The target is the Mu-like prophage FluMu protein gp41 from Gallibacterium, or possibly one domain of it: MDKLLLGITYQNHVHYHFDVLPLTLAGECQAMEVIENLGLHDIDTLNYQQQRLVELAYLAQQMTIEGIPRDVLTPEFLFNALTTDDYVLINEKIADMRKKRIDAGANQASNSVD

The starting binder is an antibody Fv with heavy and light variable domains: VH: QVQLQESGPGLVKPSETLSLTCTVSGFQITESNSHWVRQAPGKGLEWLGVIQDDGTTSYNTPFTSRLTISVDTSKNQFSLKLSSVTAADTAVYYCARYDLSFRAHWGQGTLVTVSS VL: EIVLTQSPDFQSVTPKEKVTITCRASQSVYFYLHWYQQKPDQSPKLLIKHASTLQSGIPSRFSGSGSGTDFTLTINSLEAEDAATYYCQQKLYIPETFGQGTKLEIK

The predicted pose of the binder on its target:
Amino acid sequence: MDKLLLGITYQNHVHYHFDVLPLTLAGECQAMEVIENLGLHDIDTLNYQQQRLVELAYLAQQMTIEGIPRDVLTPEFLFNALTTDDYVLINEKIADMRKKRIDAGANQASNSVD
Amino acid sequence: QVQLQESGPGLVKPSETLSLTCTVSGFQITESNSHWVRQAPGKGLEWLGVIQDDGTTSYNTPFTSRLTISVDTSKNQFSLKLSSVTAADTAVYYCARYDLSFRAHWGQGTLVTVSS
Amino acid sequence: EIVLTQSPDFQSVTPKEKVTITCRASQSVYFYLHWYQQKPDQSPKLLIKHASTLQSGIPSRFSGSGSGTDFTLTINSLEAEDAATYYCQQKLYIPETFGQGTKLEIK
């Protein structure tokens, strides 16, 4: 479990420990439903803040924070509570996880050749 | 029917400011975001920046110090100024907008040549 | 900044054939990817937005698919008028970026 630099405040406590996970089809659908409910479905009509909320809807499906229930991790909550330092860190960890999984699959395929 | 038309000088000297205007007809400029895109001869498309209906601008990183996008609502126009140009800024410049029905509208493009 | 890499750069195609063009993003743009067609001496024309939504007035032989980092534009039965350069564009992150283009020619 990784640790945030500045942490997220929830119910007067600062939470630091987080995990990242791949975006599943279920997570994608959940993010899309949240985006639709916010009225943000067409990217070409959004301002920069609204584009960030769209991205955060997907990010929320790719992370957990110890001590914060998943239904609290909304785009609006993250927009207000997630620092720019920790935003960068979380995205770096997602990219690292993706690369490690891809590299593992590539090594598996090479080792399986007759 | 929405139409966009770029206008401005076709020739600009190095180190000077490239200045273009996009005239919009069919819709009010305050109804959507306005973009500038360019294409050097024989090259691909390059996004330059956007001005939003509230006047907020965002510019592509290489242009943040040289590019200004502005709007004149009384003339239903938006404009591009690119300072300190070099031969690398020779390109066809397009203005582009999306209407409220999410259709993309592009101007015909105007070639600007940077040469002594 | 998000780099979009198209494949192939160039393809010479016989009419009626199926054509597939790919676009790979350097990081996920989810489905916020658009496809454009540009004919010689013309401005770009939006074909598909949000990876798969065909725009009004675009022939049904065009379709798009994919999400995340891997996207495909398909022309099911190529017509002579489809000779053009095709670009993908991501719209989620600033700066917005285009792929390098794929030129299709008719054989």

The site is largely helical, with nonpolar residues such as M32, I43 and V54, the tyrosines Y48 and Y58, and a polar stretch that includes D42, D44 and N47. Binder residues are labelled heavy or light, and all others belong to the target. Numbering runs sequentially along each chain, without an antibody scheme. Every structure and every effect on binding described here comes from computational prediction, not from measurement.

Problem: The starting design is the initial running best. What happens when heavy D53Y replaces an aspartate in CDR-H2 with tyrosine?

Solution: The candidate is predicted to bind far better and becomes the running best. The aspartate has no consistent partner, whereas the tyrosine lies against L46 and N47 and hydrogen bonds to N47 and Q50. Nearby, new hydrogen bonds join heavy N33 to the D44 backbone, heavy Q52 to the Y48 backbone, and heavy D54 to N47. The larger side chain probably bridges a gap and steadies its neighbours.

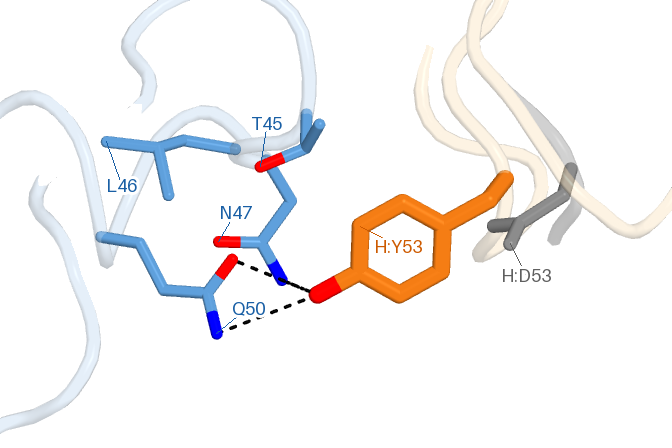
Heavy D53Y is shown with the old side chain in gray, the new one in orange, and target T45, L46, N47 and Q50 in blue. Dashes in these pictures mark polar contacts in a single prediction; some don't hold up in repeat predictions, and the text doesn't count them.

Problem: How does light F31R, an exchange of phenylalanine for arginine in CDR-L1, fare?

Solution: It underperforms badly in silico and is set aside. The phenylalanine rests on E28 and M32. Arginine might seem a natural partner for E28, but the candidate cannot be placed reliably on the target, so no new contacts are available to explain the loss.

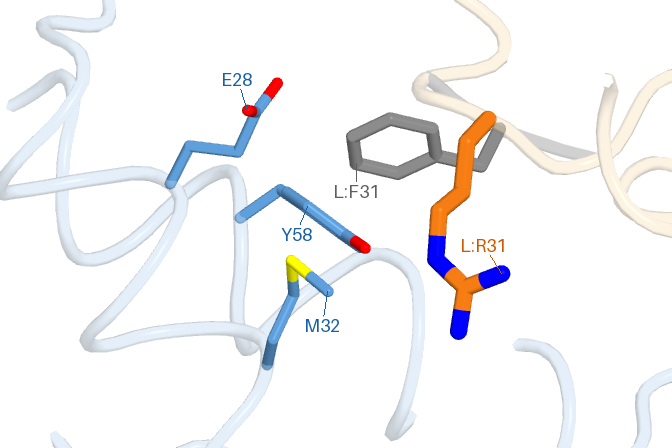
Light F31R is overlaid on the earlier design's pose, near target E28, M32 and Y58.

Problem: What comes of pairing light F31L in CDR-L1 with light L92F in CDR-L3?

Solution: Predicted binding is far worse, and neither mutation is kept. Light L31 retains M32 but loses E28. Light F92 lies against E55 and Y58 instead of V54 and E55, and its backbone hydrogen bonds to Q51. Elsewhere, heavy D54 stops packing against N47, light H34 lets go of D44, and light E96 comes close to that same aspartate. Repulsion between these acids may contribute, but neither mutation can be blamed separately.

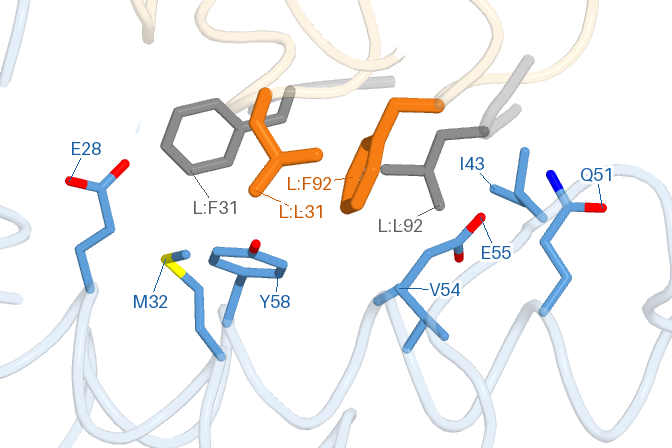
Light L92F and light F31L appear with target E28, M32, I43, Q51, V54, E55 and Y58.

Problem: Light I94N puts a polar amide in place of an isoleucine in CDR-L3. Does it help or hurt?

Solution: The candidate is predicted to bind worse, so the isoleucine stays. That residue only grazes Q51, while the asparagine settles against Y48, and light K91 gains packing with D44. However, heavy N33 and light H50 lose their hydrogen bonds to the backbones of D44 and I43, respectively. Those bonds may be worth more than the added packing.

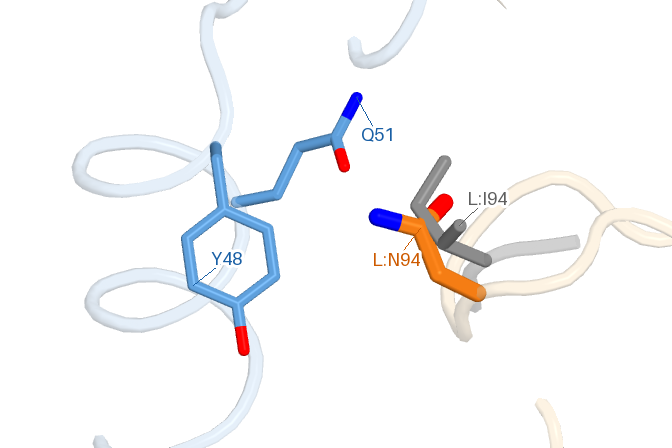
Light I94N is drawn beside target Y48 and Q51.

Problem: What is the effect of heavy F102S, which trades a CDR-H3 ring for a small hydroxyl side chain?

Solution: It outperforms the running best in silico and takes its place. The phenylalanine leans on D42 and T45, whereas the serine hydrogen bonds to D42. The backbone of light L92 also gains a hydrogen bond to R52. A carboxylate is costly to cover with a nonpolar group, so a hydroxyl plausibly suits D42 better.

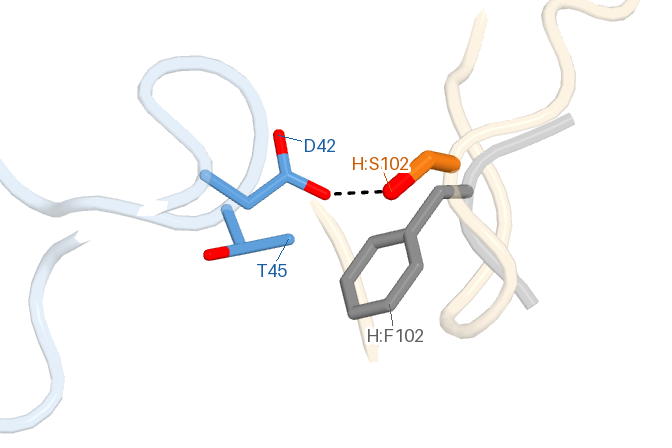
Heavy F102S is shown with target D42 and T45.

Problem: With heavy Y53 and S102 in place, how does light H50K in CDR-L2 compare?

Solution: Binding is predicted to be worse, and the histidine remains. Its ring fits against D42 and I43 and hydrogen bonds to the I43 backbone, while the lysine bonds to the H41 backbone instead. Light K91 loses its packing with I43, the light L92 backbone switches from R52 to Q51, and heavy Q52 gains a bond to the L46 backbone. Even beside acidic residues, the ring's fit seems to matter more than added positive charge.

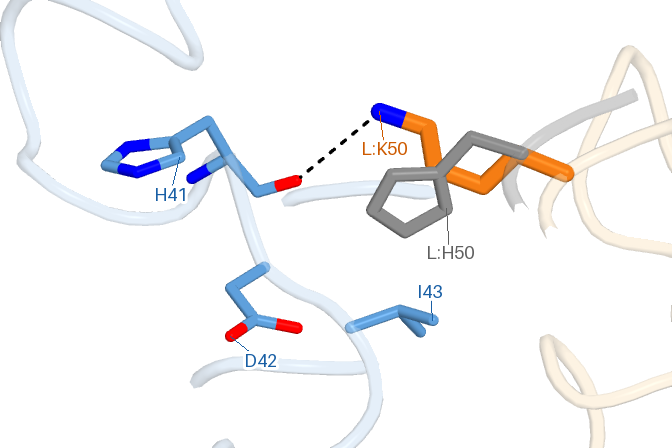
Light H50K appears alongside target H41, D42 and I43.

Problem: Light L92E and light I94N make CDR-L3 more polar. How does this candidate do?

Solution: It underperforms by a wide margin in silico, and both mutations are dropped. In the running best, light L92 covers V54 and E55 while its backbone bonds to R52, and light I94 touches Y48. The candidate yields no trustworthy arrangement. A glutamate beside E55 could be repelled, but light I94N was unfavourable alone in an earlier background, so the blame may be shared.

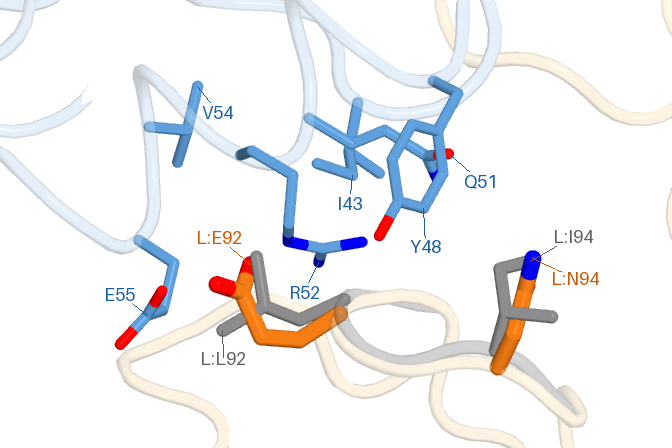
Light L92E and light I94N are superimposed on the earlier design's pose, with target Y48, Q51, R52, V54 and E55.

Problem: What follows when heavy Q52F in CDR-H2 is combined with light F31R in CDR-L1?

Solution: The pair is predicted to bind better, and both enter the running best. Heavy Q52 touches N47 and hydrogen bonds to the Y48 backbone; the phenylalanine gives up that bond and packs against both residues. Light R31 contacts M32, as light F31 does just before the change. The new aromatic packing is a plausible source of the gain, since light F31R alone did badly. Yet that earlier candidate also lacked heavy S102, and heavy Q52F is not tested alone, so the credit remains uncertain.

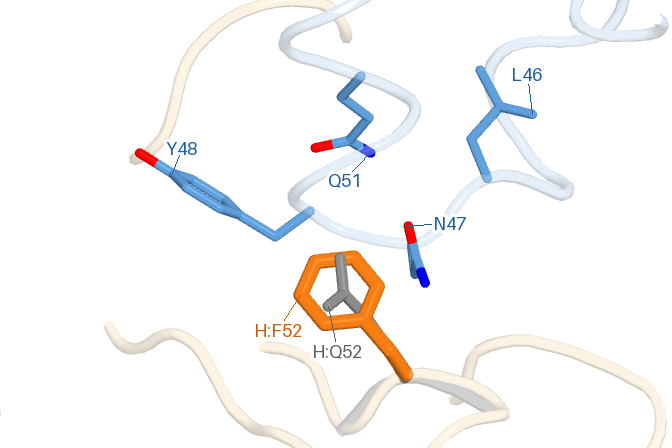
Heavy Q52F is shown among target L46, N47, Y48 and Q51.

Problem: Heavy Y53S in CDR-H2 and light Y30M in CDR-L1 each replace a tyrosine. What is the result?

Solution: The candidate is predicted to bind far worse, so both tyrosines stay. Heavy S53 merely brushes N47, giving up L46 and the hydrogen bonds to N47 and Q50. Heavy N33 and D54 also lose their bonds to the D44 backbone and N47. Light M30 still packs against L23 and Y58 but no longer bonds to Q62. New packing of heavy T56 with Y48 and light I94 with R52 apparently cannot compensate, though each mutation's share is unknown.

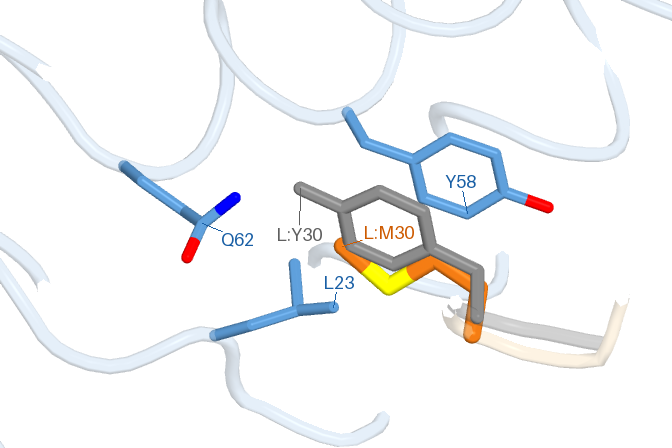
Light Y30M is drawn with target L23, Y58 and Q62.

Problem: How does light K49R, a swap between basic residues in the framework, turn out?

Solution: Predicted binding is about the same, and the running best keeps its lysine. Either side chain forms salt bridges with D42 and D44, which suggests that positive charge matters here more than the shape carrying it.

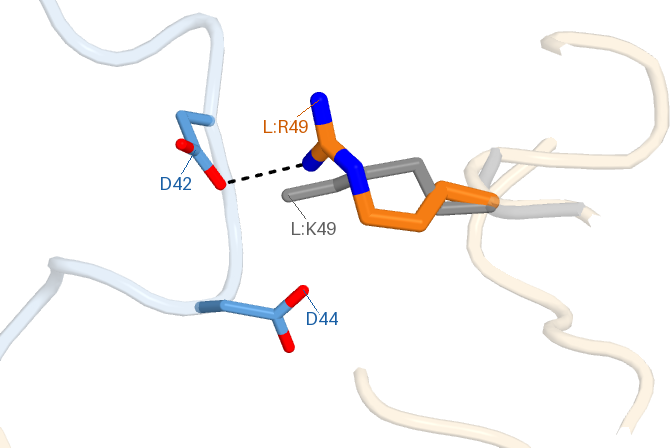
Light K49R appears next to target D42 and D44.

Problem: Light Y30W installs a larger aromatic group in CDR-L1. Which way does the prediction move?

Solution: The candidate underperforms in silico and is not kept. Tryptophan preserves the packing with L23 and Y58, but only touches Q62, to which tyrosine hydrogen bonds. Light Y32 also loses its hydrogen bond to Y58. Tyrosine's advantage probably lies in combining a packing surface with a well-placed hydroxyl.

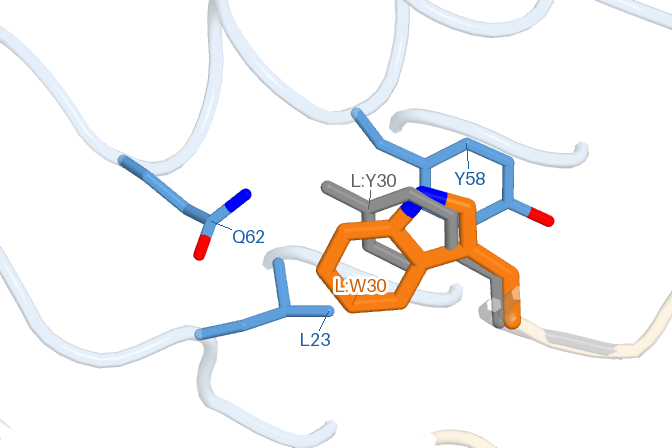
Light Y30W is shown beside target L23, Y58 and Q62.

Problem: What does light H34I, a change from histidine to isoleucine in CDR-L1, do?

Solution: It is predicted to bind worse, leaving the running best unchanged. The histidine touches and hydrogen bonds to D44, while the isoleucine makes no lasting contact. Heavy Y53 gains packing with T45 but loses its bond to N47, light Y32 loses its bond to Y58, and light K49 loses its salt bridge to D42. Removing a polar partner of D44 appears to unsettle the wider interface.

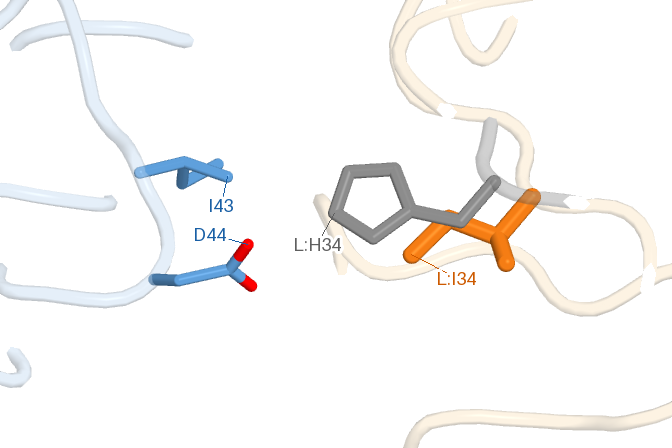
Light H34I is drawn with target I43 and D44.

Problem: Heavy F52R brings a positive charge into CDR-H2. How does it compare with the running best?

Solution: Predicted binding is far worse, and the phenylalanine is retained. Its packing with N47 and Y48 disappears, and the arginine finds no stable partner. The binder shifts on the target, with light H34 no longer packing against D44, nor light I94 against Y48. A flexible, charged side chain seems unable to hold this spot as phenylalanine or glutamine does.

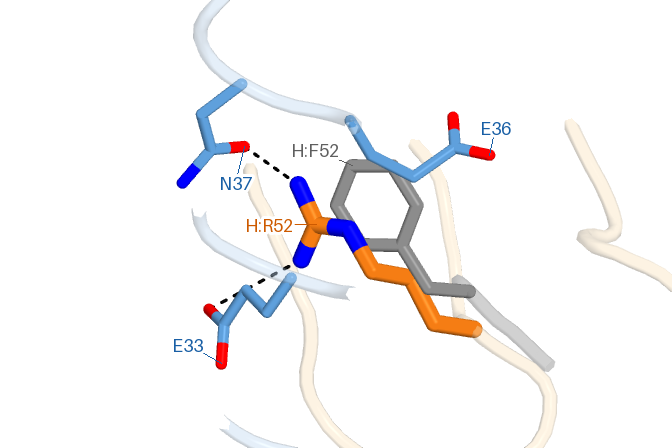
Heavy F52R is shown with the old binder overlaid on the new pose, near target E33, E36 and N37.

Problem: What happens when light Y32G removes a side chain from CDR-L1?

Solution: The candidate underperforms severely in silico and is discarded. The tyrosine nestles among I43, V54 and Y58 and hydrogen bonds to Y58. With glycine, no dependable binding pose emerges. Losing the ring probably leaves this hydrophobic patch uncovered, and glycine may also loosen the loop.

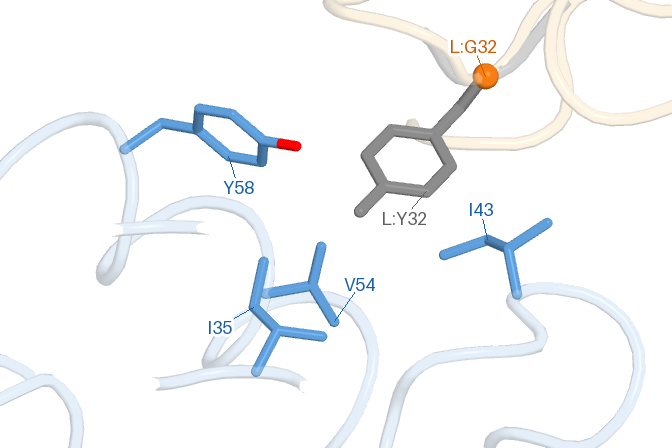
Light Y32G is laid over the earlier design's pose, with target I35, I43, V54 and Y58.

Problem: What happens when heavy S101G removes a side chain from CDR-H3?

Solution: The candidate performs about equally in silico, so the serine stays. Neither residue makes steady contact with the target, which probably explains the indifference.

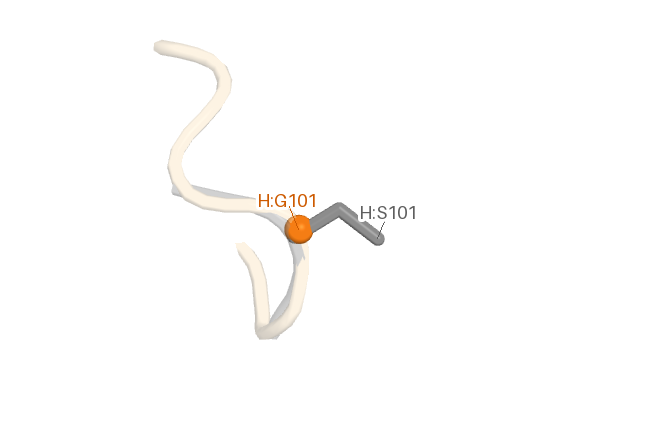
Heavy S101G is shown with no target residue close enough to draw.

The best design overall carries heavy Q52F, heavy D53Y, heavy F102S and light F31R, and is predicted to bind far better than the start, with a confidently modelled interface: VH: QVQLQESGPGLVKPSETLSLTCTVSGFQITESNSHWVRQAPGKGLEWLGVIFYDGTTSYNTPFTSRLTISVDTSKNQFSLKLSSVTAADTAVYYCARYDLSSRAHWGQGTLVTVSS VL: EIVLTQSPDFQSVTPKEKVTITCRASQSVYRYLHWYQQKPDQSPKLLIKHASTLQSGIPSRFSGSGSGTDFTLTINSLEAEDAATYYCQQKLYIPETFGQGTKLEIK

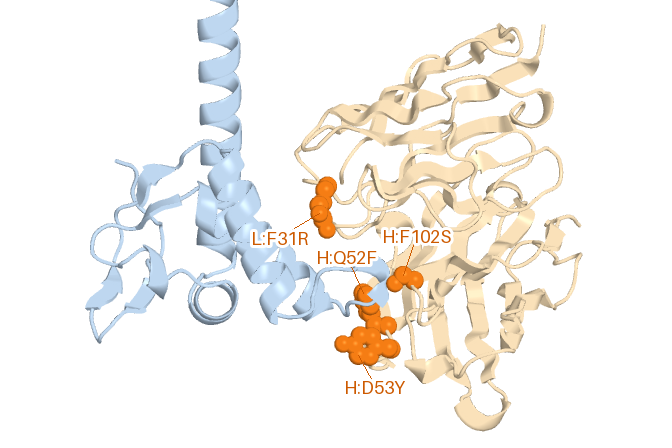
The whole final complex is shown with the target in pale blue, the binder in pale orange, and side chains that differ from the start as orange spheres.

The predictions favor aromatic packing on either side of a polar centre. On one side, heavy F52 and Y53 cover the target from L46 to Y48, with the tyrosine adding hydrogen bonds to N47 and Q50. On the other, light Y30 and Y32 cover L23, I43, V54 and Y58 and hydrogen bond to Q62 and Y58. Around the acidic D42 and D44, the favored partners are polar or basic: serine at heavy 102, histidines at light 34 and 50, and lysine or arginine at light 49, alongside the salt bridge from light K91.

The predictions also favor keeping leucine at light 92 and isoleucine at light 94, although light 92 is only changed in pairs, and they tolerate arginine at light 31 only in some contexts. They argue against replacing the contacting tyrosines at heavy 53 and light 30 and 32, exchanging either of those light-chain histidines, putting arginine at heavy 52 and, more tentatively, bringing acidic side chains close to D44 or E55.